# Side chains at a minibinder's interface with FlaR

The target is the DNA topology modulation protein FlaR from Bacillales.

Target sequence: MNKIHIIGSVGSGKTTLARELSAILNLPHIELDNVSWERRTSGDRRRTEEECAALLHTLVQSDQWIIEGVHTKEWVDTSFRNADLIIFLDTANHARLFRIMRRYLLQKLKIESSNYKPTKEILFNMFKWNKHFEDVAKPEFFKKYAPLQDKILIVKNKRSVDEYKQSLSAK

Starting binder sequence: MSEKEKLRKELLKSIDEAAKVQGDHFPELVEQIMDFFGEYKDKIDLKFKKLLLDFLLKKAAERYSLNGDFMKKFEEFYKKLFA

Computed backbone of the complex, before any changes:
């Protein structure tokens, strides 16, 4: 098990899981947000879909990776097809919405730092994006990748995540 | 409008929008908001504590029956905010 793609909406816990599996399996962690955004001293630049496709195509040539993100656009297809395992974090929608709200509150009250100013517009956009993921992106993903279902692991909750992690360590 | 007033209004607006999005899980949201602000009570001022209590009670009454379980949890939250 050397090539893992983790997909989930905002608030799903995907980045935490990716970091934990990276440590357990000794695999490099690649965030799709760093493919979609070029990190620059002068300010981050959003890559075009053509640039994203080219960069991701290069990254998946490695034999070892954990790629994680919310993205299901066409440029991500190569990662899903090259993965040995696709983990779909299907945590309950209401739990994801509260995690989004909790993070916003912590940042707004200056309890946690943020790279961005936490505005209610950003919060409301995250709610809208999460609804679109649940209503549109999720059913479209499973329809398009039905032929790959044997390598898709659907994870509904933290207990299922912990059980999977434990199974990897129990060798 | 003062910076404190802007913050109080933005927080309540954000909770109101979350309540709309949660749908049938609104009761869970109310409990989670009570837990959050009970934990971080020292990060909010007295005026917001009063506005929040009034807001949550009104929203609960609009969306479902004010039953004994809710009222018990609400009273515990009140005590925690002002402890």
């Amino acid at each position: 098990m050397n090539k893992i793609h983790i997909i989930g909406s905002v608030g799903s816990g995907k980045t935490t899981l990716a970091r934990e599996l990276s440590a357990i399996l000794n695999l490099p962690h690649i965030e799709l947000d760093n493919v979609s955004w070029e990190r620059r001293t002068s300010g981050d630049r959003r890559r075009t879909e053509e640039e994203c496709a080219a960069l991701l195509h290069t990254l998946v040539q490695s034999d070892q990776w954990i790629i994680e993100g919310v993205h299901t656009k066409e440029w991500v297809d190569t990662s899903f097809r090259n993965a040995d395992l696709i983990i779909f974090l299907d945590t309950a929608n209401h739990a994801r919405l509260f995690r989004i709200m909790r993070r916003y509150l912590l940042q707004k009250l200056k309890i946690e730092s943020s790279n961005y100013k936490p505005t209610k517009e950003i919060l409301f956009n995250m709610f809208k994006w999460n609804k679109h993921f649940e209503d549109v992106a999720k059913p479209e993903f499973f329809k398009k990748y039905a032929p790959l279902q044997d390598k898709i692991l659907i994870v509904k909750n933290k207990r299922s995540v912990d059980e999977y992690k434990q199974s990897l360590s129990a060798k | 409008m003062s910076e404190k007033e802007k913050l109080r209004k933005e927080l309540l607006k954000s909770i109101d929008e979350a309540a709309k999005v949660q749908g049938d899980h609104f009761p869970e949201l109310v409990e989670q908001i009570m837990d959050f602000f009970g934990e971080y009570k020292d990060k909010i001022d007295l005026k917001f504590k009063k506005l929040l209590l009034d807001f949550l009670l009104k929203k609960a009454a609009e969306r479902y029956s004010l039953n004994g379980d809710f009222m018990k949890k609400f009273e515990e939250f009140y005590k925690k905010l002002f402890a």

All structures and mutation effects here are computed predictions, not measurements.

## The binder's helices and the loop between them

How does the binder fare with I15L+F36E, one mutation in each interface helix?

Result: The mutant comes out far behind the starting sequence, with no reliably predicted pose. Originally, binder I15 touches target M101, and binder F36 lies against target R102, L105, L106 and L109. A charge probably suits those leucines poorly, though either mutation could be responsible.

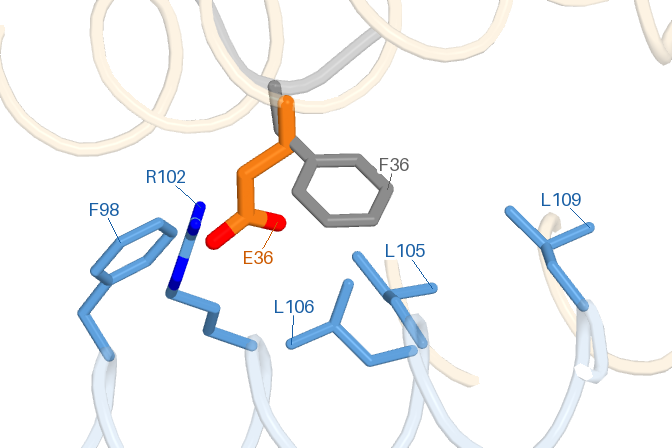
F36E laid onto the earlier pose near target R102, L105, L106 and L109, with the old side chain gray, the new one orange and target residues blue. These views use one predicted model apiece and draw its polar contacts as dashes; the text counts only contacts that most of the models share.

What does H25L do in the binder's connecting loop?

Result: It falls behind in the prediction, and its placement is uncertain. Binder H25 rests against target H94, a pairing that may depend on the flat, polar ring that leucine lacks.

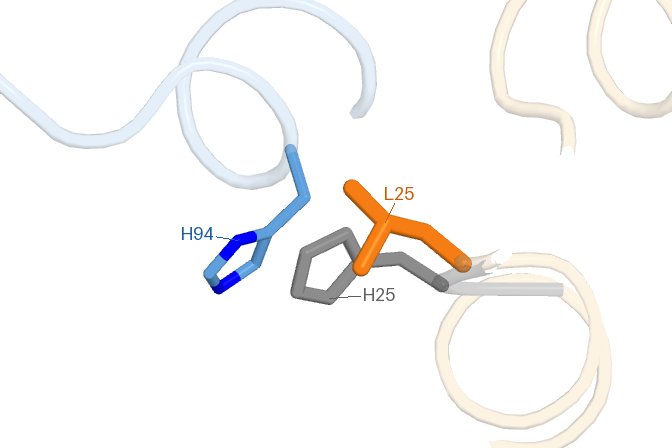
H25L beside target H94.

What happens when E17F swaps a charge for a ring on helix 1?

Result: This mutant comes out ahead and becomes the parent sequence, the one that is next mutated and compared against. Both side chains touch target F124 and F127, but phenylalanine is plausibly the better partner for these nonpolar rings. The gain comes although binder V21 loses touch with target L97.

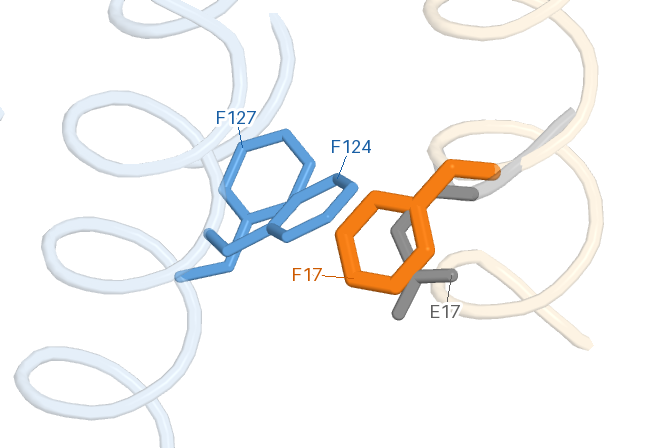
E17F with target F124 and F127.

How does S14I, a turn earlier on that helix, compare?

Result: The prediction puts it far behind the parent sequence and settles on no pose. Binder S14 hydrogen-bonds to target Y104. Isoleucine removes the hydroxyl and adds branched bulk, either of which may be costly.

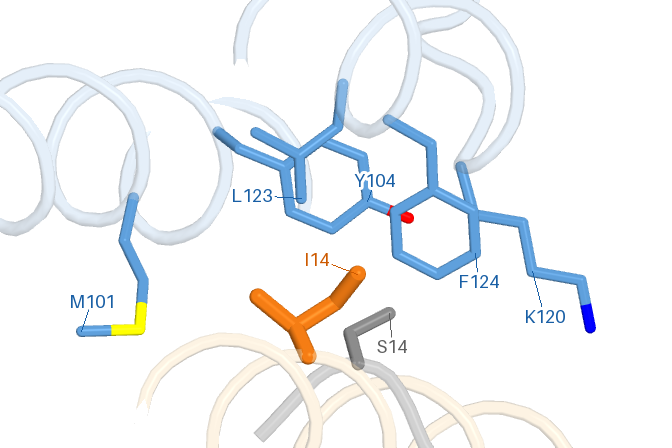
S14I among target M101, Y104, K120, L123 and F124.

What does a larger aromatic ring, F36W, do on helix 2?

Result: It comes out far behind, without a dependable pose. Tryptophan is still largely nonpolar, so the target surface around L105, L106 and L109 seems to select for shape as well.

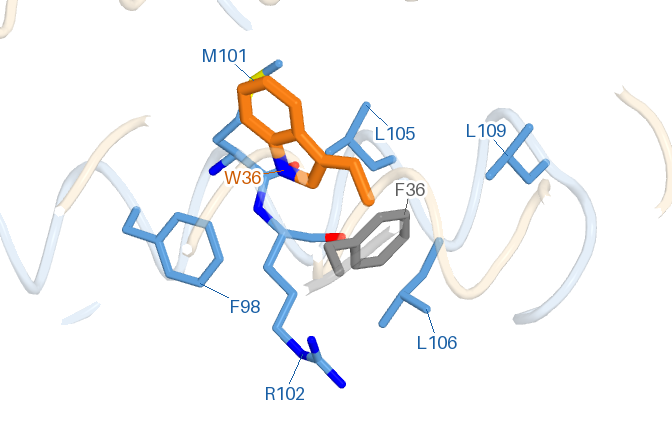
F36W laid onto the earlier pose near target R102, L105, L106 and L109.

And a positive charge in the same place, F36K?

Result: This mutant also lands far behind, and its complex cannot be modelled with confidence. Lysine would give up the ring and bring a charge near the target's leucines and its positive R102, a likely mismatch with both.

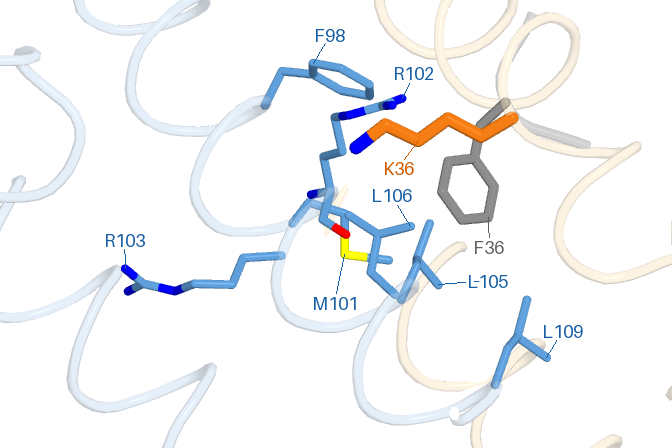
F36K laid onto the earlier pose near target R102, R103, L105, L106 and L109.

## Helix 1 and a loop outside the interface

What follows from V21E+Y64G?

Result: The pair comes out ahead in the prediction and joins E17F in the parent sequence. Binder E21 touches target F127 as valine did, while binder loop position 64 has no consistent target contact before or after. The contacts do not explain the gain, and neither mutation can be credited alone.

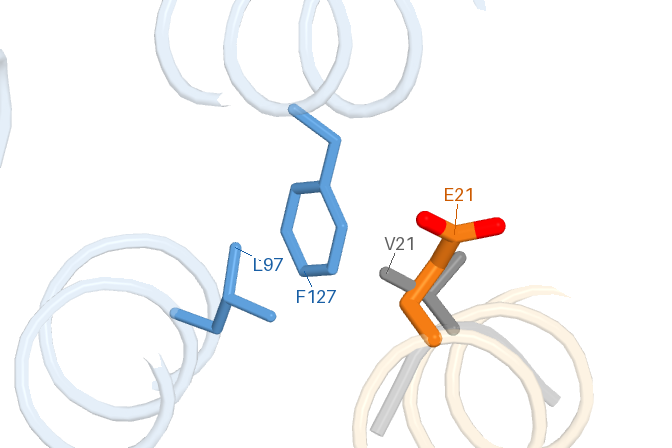
V21E near target L97 and F127.

Where does E10F+L11K, earlier in helix 1, place the binder?

Result: Far behind the parent sequence, with no trustworthy pose. Binder E10 forms a salt bridge with target K108 and a hydrogen bond to the backbone of target K120, and binder L11 also leans on K108. Removing the acid while adding a lysine may turn attraction into repulsion.

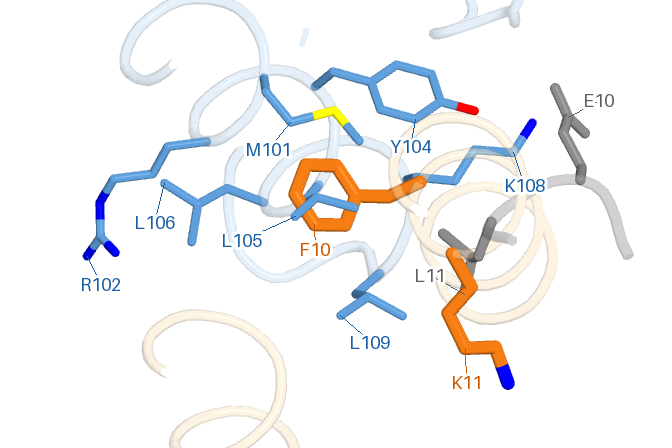
E10F+L11K laid onto the earlier pose near target Y104, L105, K108 and L109.

## Along the target helix from F98 to L109

What about making one site nonpolar and another polar, with S14I+F36Q?

Result: The mutant trails far behind, and its predicted placement is unreliable. It gives up both the hydroxyl that bonds to target Y104 and the ring that covers the target's leucines. S14I alone was already very costly, so this says little about glutamine itself.

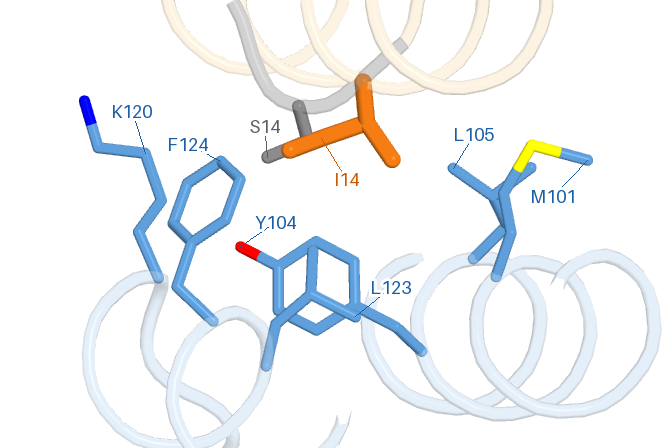
S14I surrounded by target M101, Y104, L105, L123 and F124.

How does L29F on helix 2 fare?

Result: It comes out ahead and is carried into the parent sequence. Binder L29 only grazes target F98, whereas F29 lies against both F98 and M101, suggesting that the ring fills space leucine left open. Elsewhere, binder E28 gains a hydrogen bond to target H94, and binder Q22 loses contact with target L97.

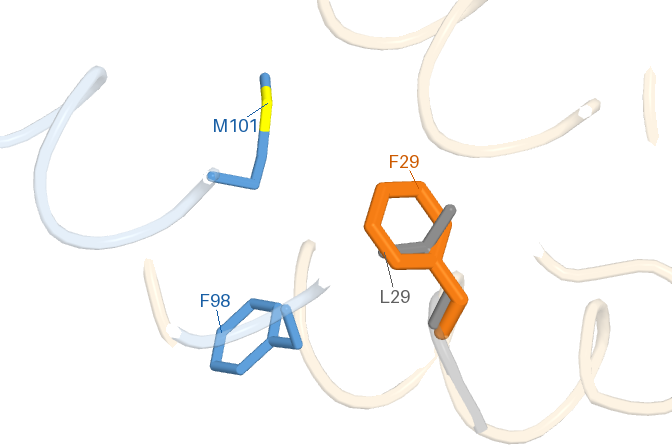
L29F beside target F98 and M101.

What does added bulk do on helix 1, with I15W?

Result: The prediction leaves it far behind, with no convincing pose. Binder I15 already reaches target M101, so there may be no room for tryptophan's double ring.

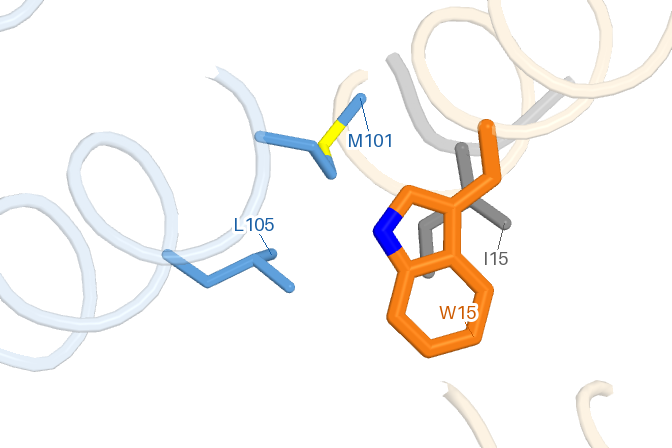
I15W near target M101 and L105.

What comes of E39L, toward the end of helix 2?

Result: It comes out about level, and the parent sequence keeps E39. That glutamate only brushes target R102, and leucine makes no lasting contact, so the position appears to contribute little.

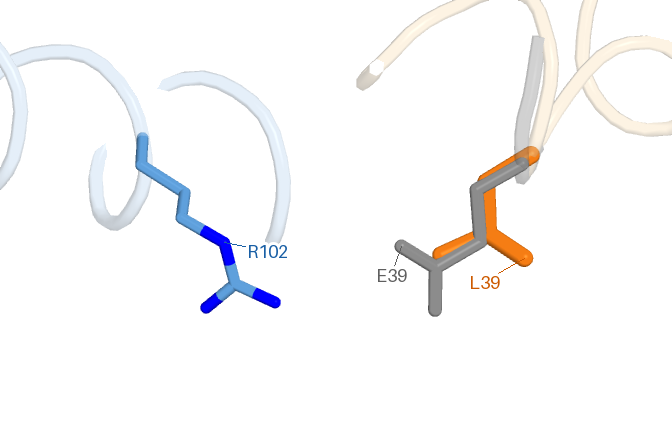
E39L beside target R102.

## Around target Y104, L105 and F124

How does S14V, a smaller step from serine than isoleucine, compare?

Result: Valine comes out behind in the prediction. It touches target M101, Y104 and L123 but cannot hydrogen-bond to Y104 through its side chain. Binder E10 also loses its bond to the backbone of target K120, and binder K13 approaches that like-charged lysine. The added nonpolar contact apparently does not compensate.

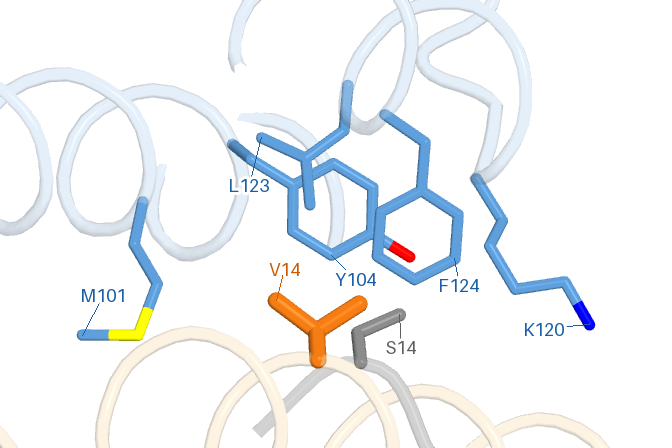
S14V among target M101, Y104, K120 and L123.

What is the effect of F17H+I33V?

Result: The pair falls behind the parent sequence. Binder H17 still meets target F124 and F127, but with a smaller, more polar ring. Binder V33 skims target F98 and M101 and loses isoleucine's faint contact with L105. Either change could matter, as could the loss of binder E10's bond to the target K120 backbone.

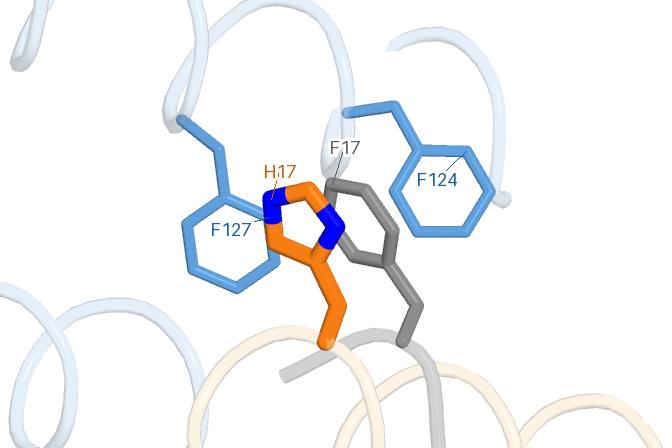
F17H with target F124 and F127.

What about F36M+K43A, both on helix 2?

Result: This mutant comes out behind. Binder M36 keeps contact with target R102 and L105 but not L106 or L109, while binder A43 still touches target I111. Reduced coverage of the leucines is a plausible cause, though the mutations are not tested separately.

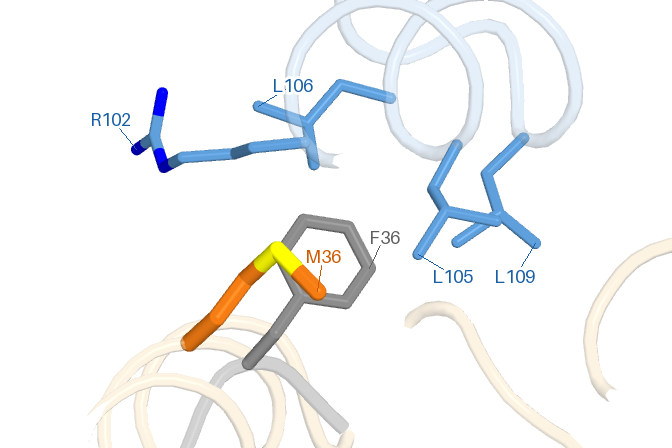
F36M near target R102, L105, L106 and L109.

How does a long, unbranched side chain do, with S14M?

Result: The prediction places it behind. Methionine reaches target Y104, K120, L123 and F124, yet serine's hydrogen bond is gone, as are those from binder E10 to target K120 and binder E28 to target H94. Together with valine and isoleucine, this suggests that the site prefers a small hydroxyl-bearing residue to more nonpolar surface.

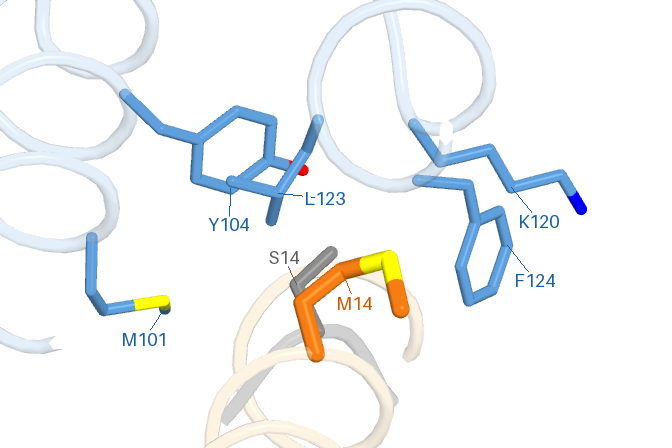
S14M among target Y104, K120, L123 and F124.

What happens when E10W puts a ring beside target K108?

Result: It comes out behind the parent sequence. Binder W10 hydrogen-bonds to target Y104 and touches target K108, T119 and K120, but the salt bridge and the bond to the K120 backbone disappear. Binder Q22 also loses its bond to the backbone of target H94. The new contacts seem worth less than those they replace.

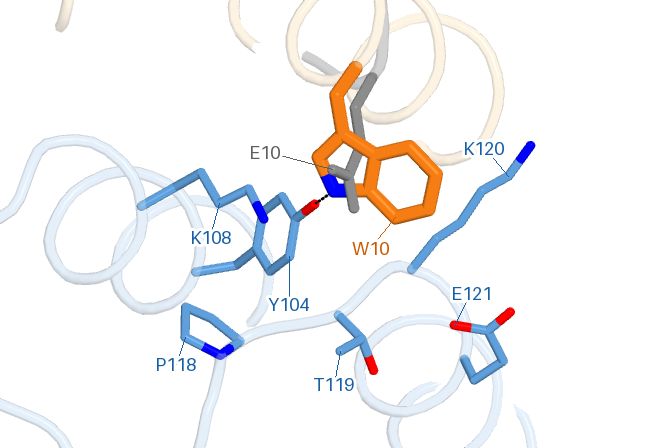
E10W near target Y104, K108, T119 and K120.

## The whole interface

The best design of the series carries E17F+V21E+L29F+Y64G. It comes out far ahead of the starting sequence in the prediction, with a confidently modelled interface.

Final binder sequence: MSEKEKLRKELLKSIDFAAKEQGDHFPEFVEQIMDFFGEYKDKIDLKFKKLLLDFLLKKAAERGSLNGDFMKKFEEFYKKLFA

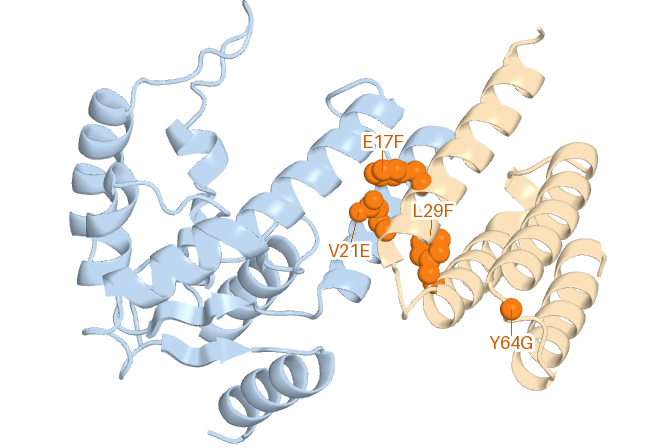
The final complex, with the target pale blue, the binder pale orange and the side chains that differ from the start as orange spheres.

So what does FlaR want from a binder? The predictions favor phenylalanine against its nonpolar patches: binder F17 on target F124 and F127, binder F29 on target F98 and M101, and binder F36 across target R102, L105, L106 and L109. Binder I15 supplies a moderately sized nonpolar contact with target M101.

Around these, the predictions favor specific polar partners: a small S14 hydrogen-bonding to target Y104, an acidic E10 pairing with target K108, and the H25 ring against target H94. Binder E21 and G64 are supported only as a pair, and binder position 39 accepts glutamate or leucine about equally.

The predictions argue against charge or tryptophan at binder position 36, tryptophan at 15, larger nonpolar residues at 14, and trading the acid at 10 for a ring. Added nonpolar bulk appears to help where it meets nonpolar target surface with room to spare, and to hurt where it displaces a hydrogen bond or salt bridge.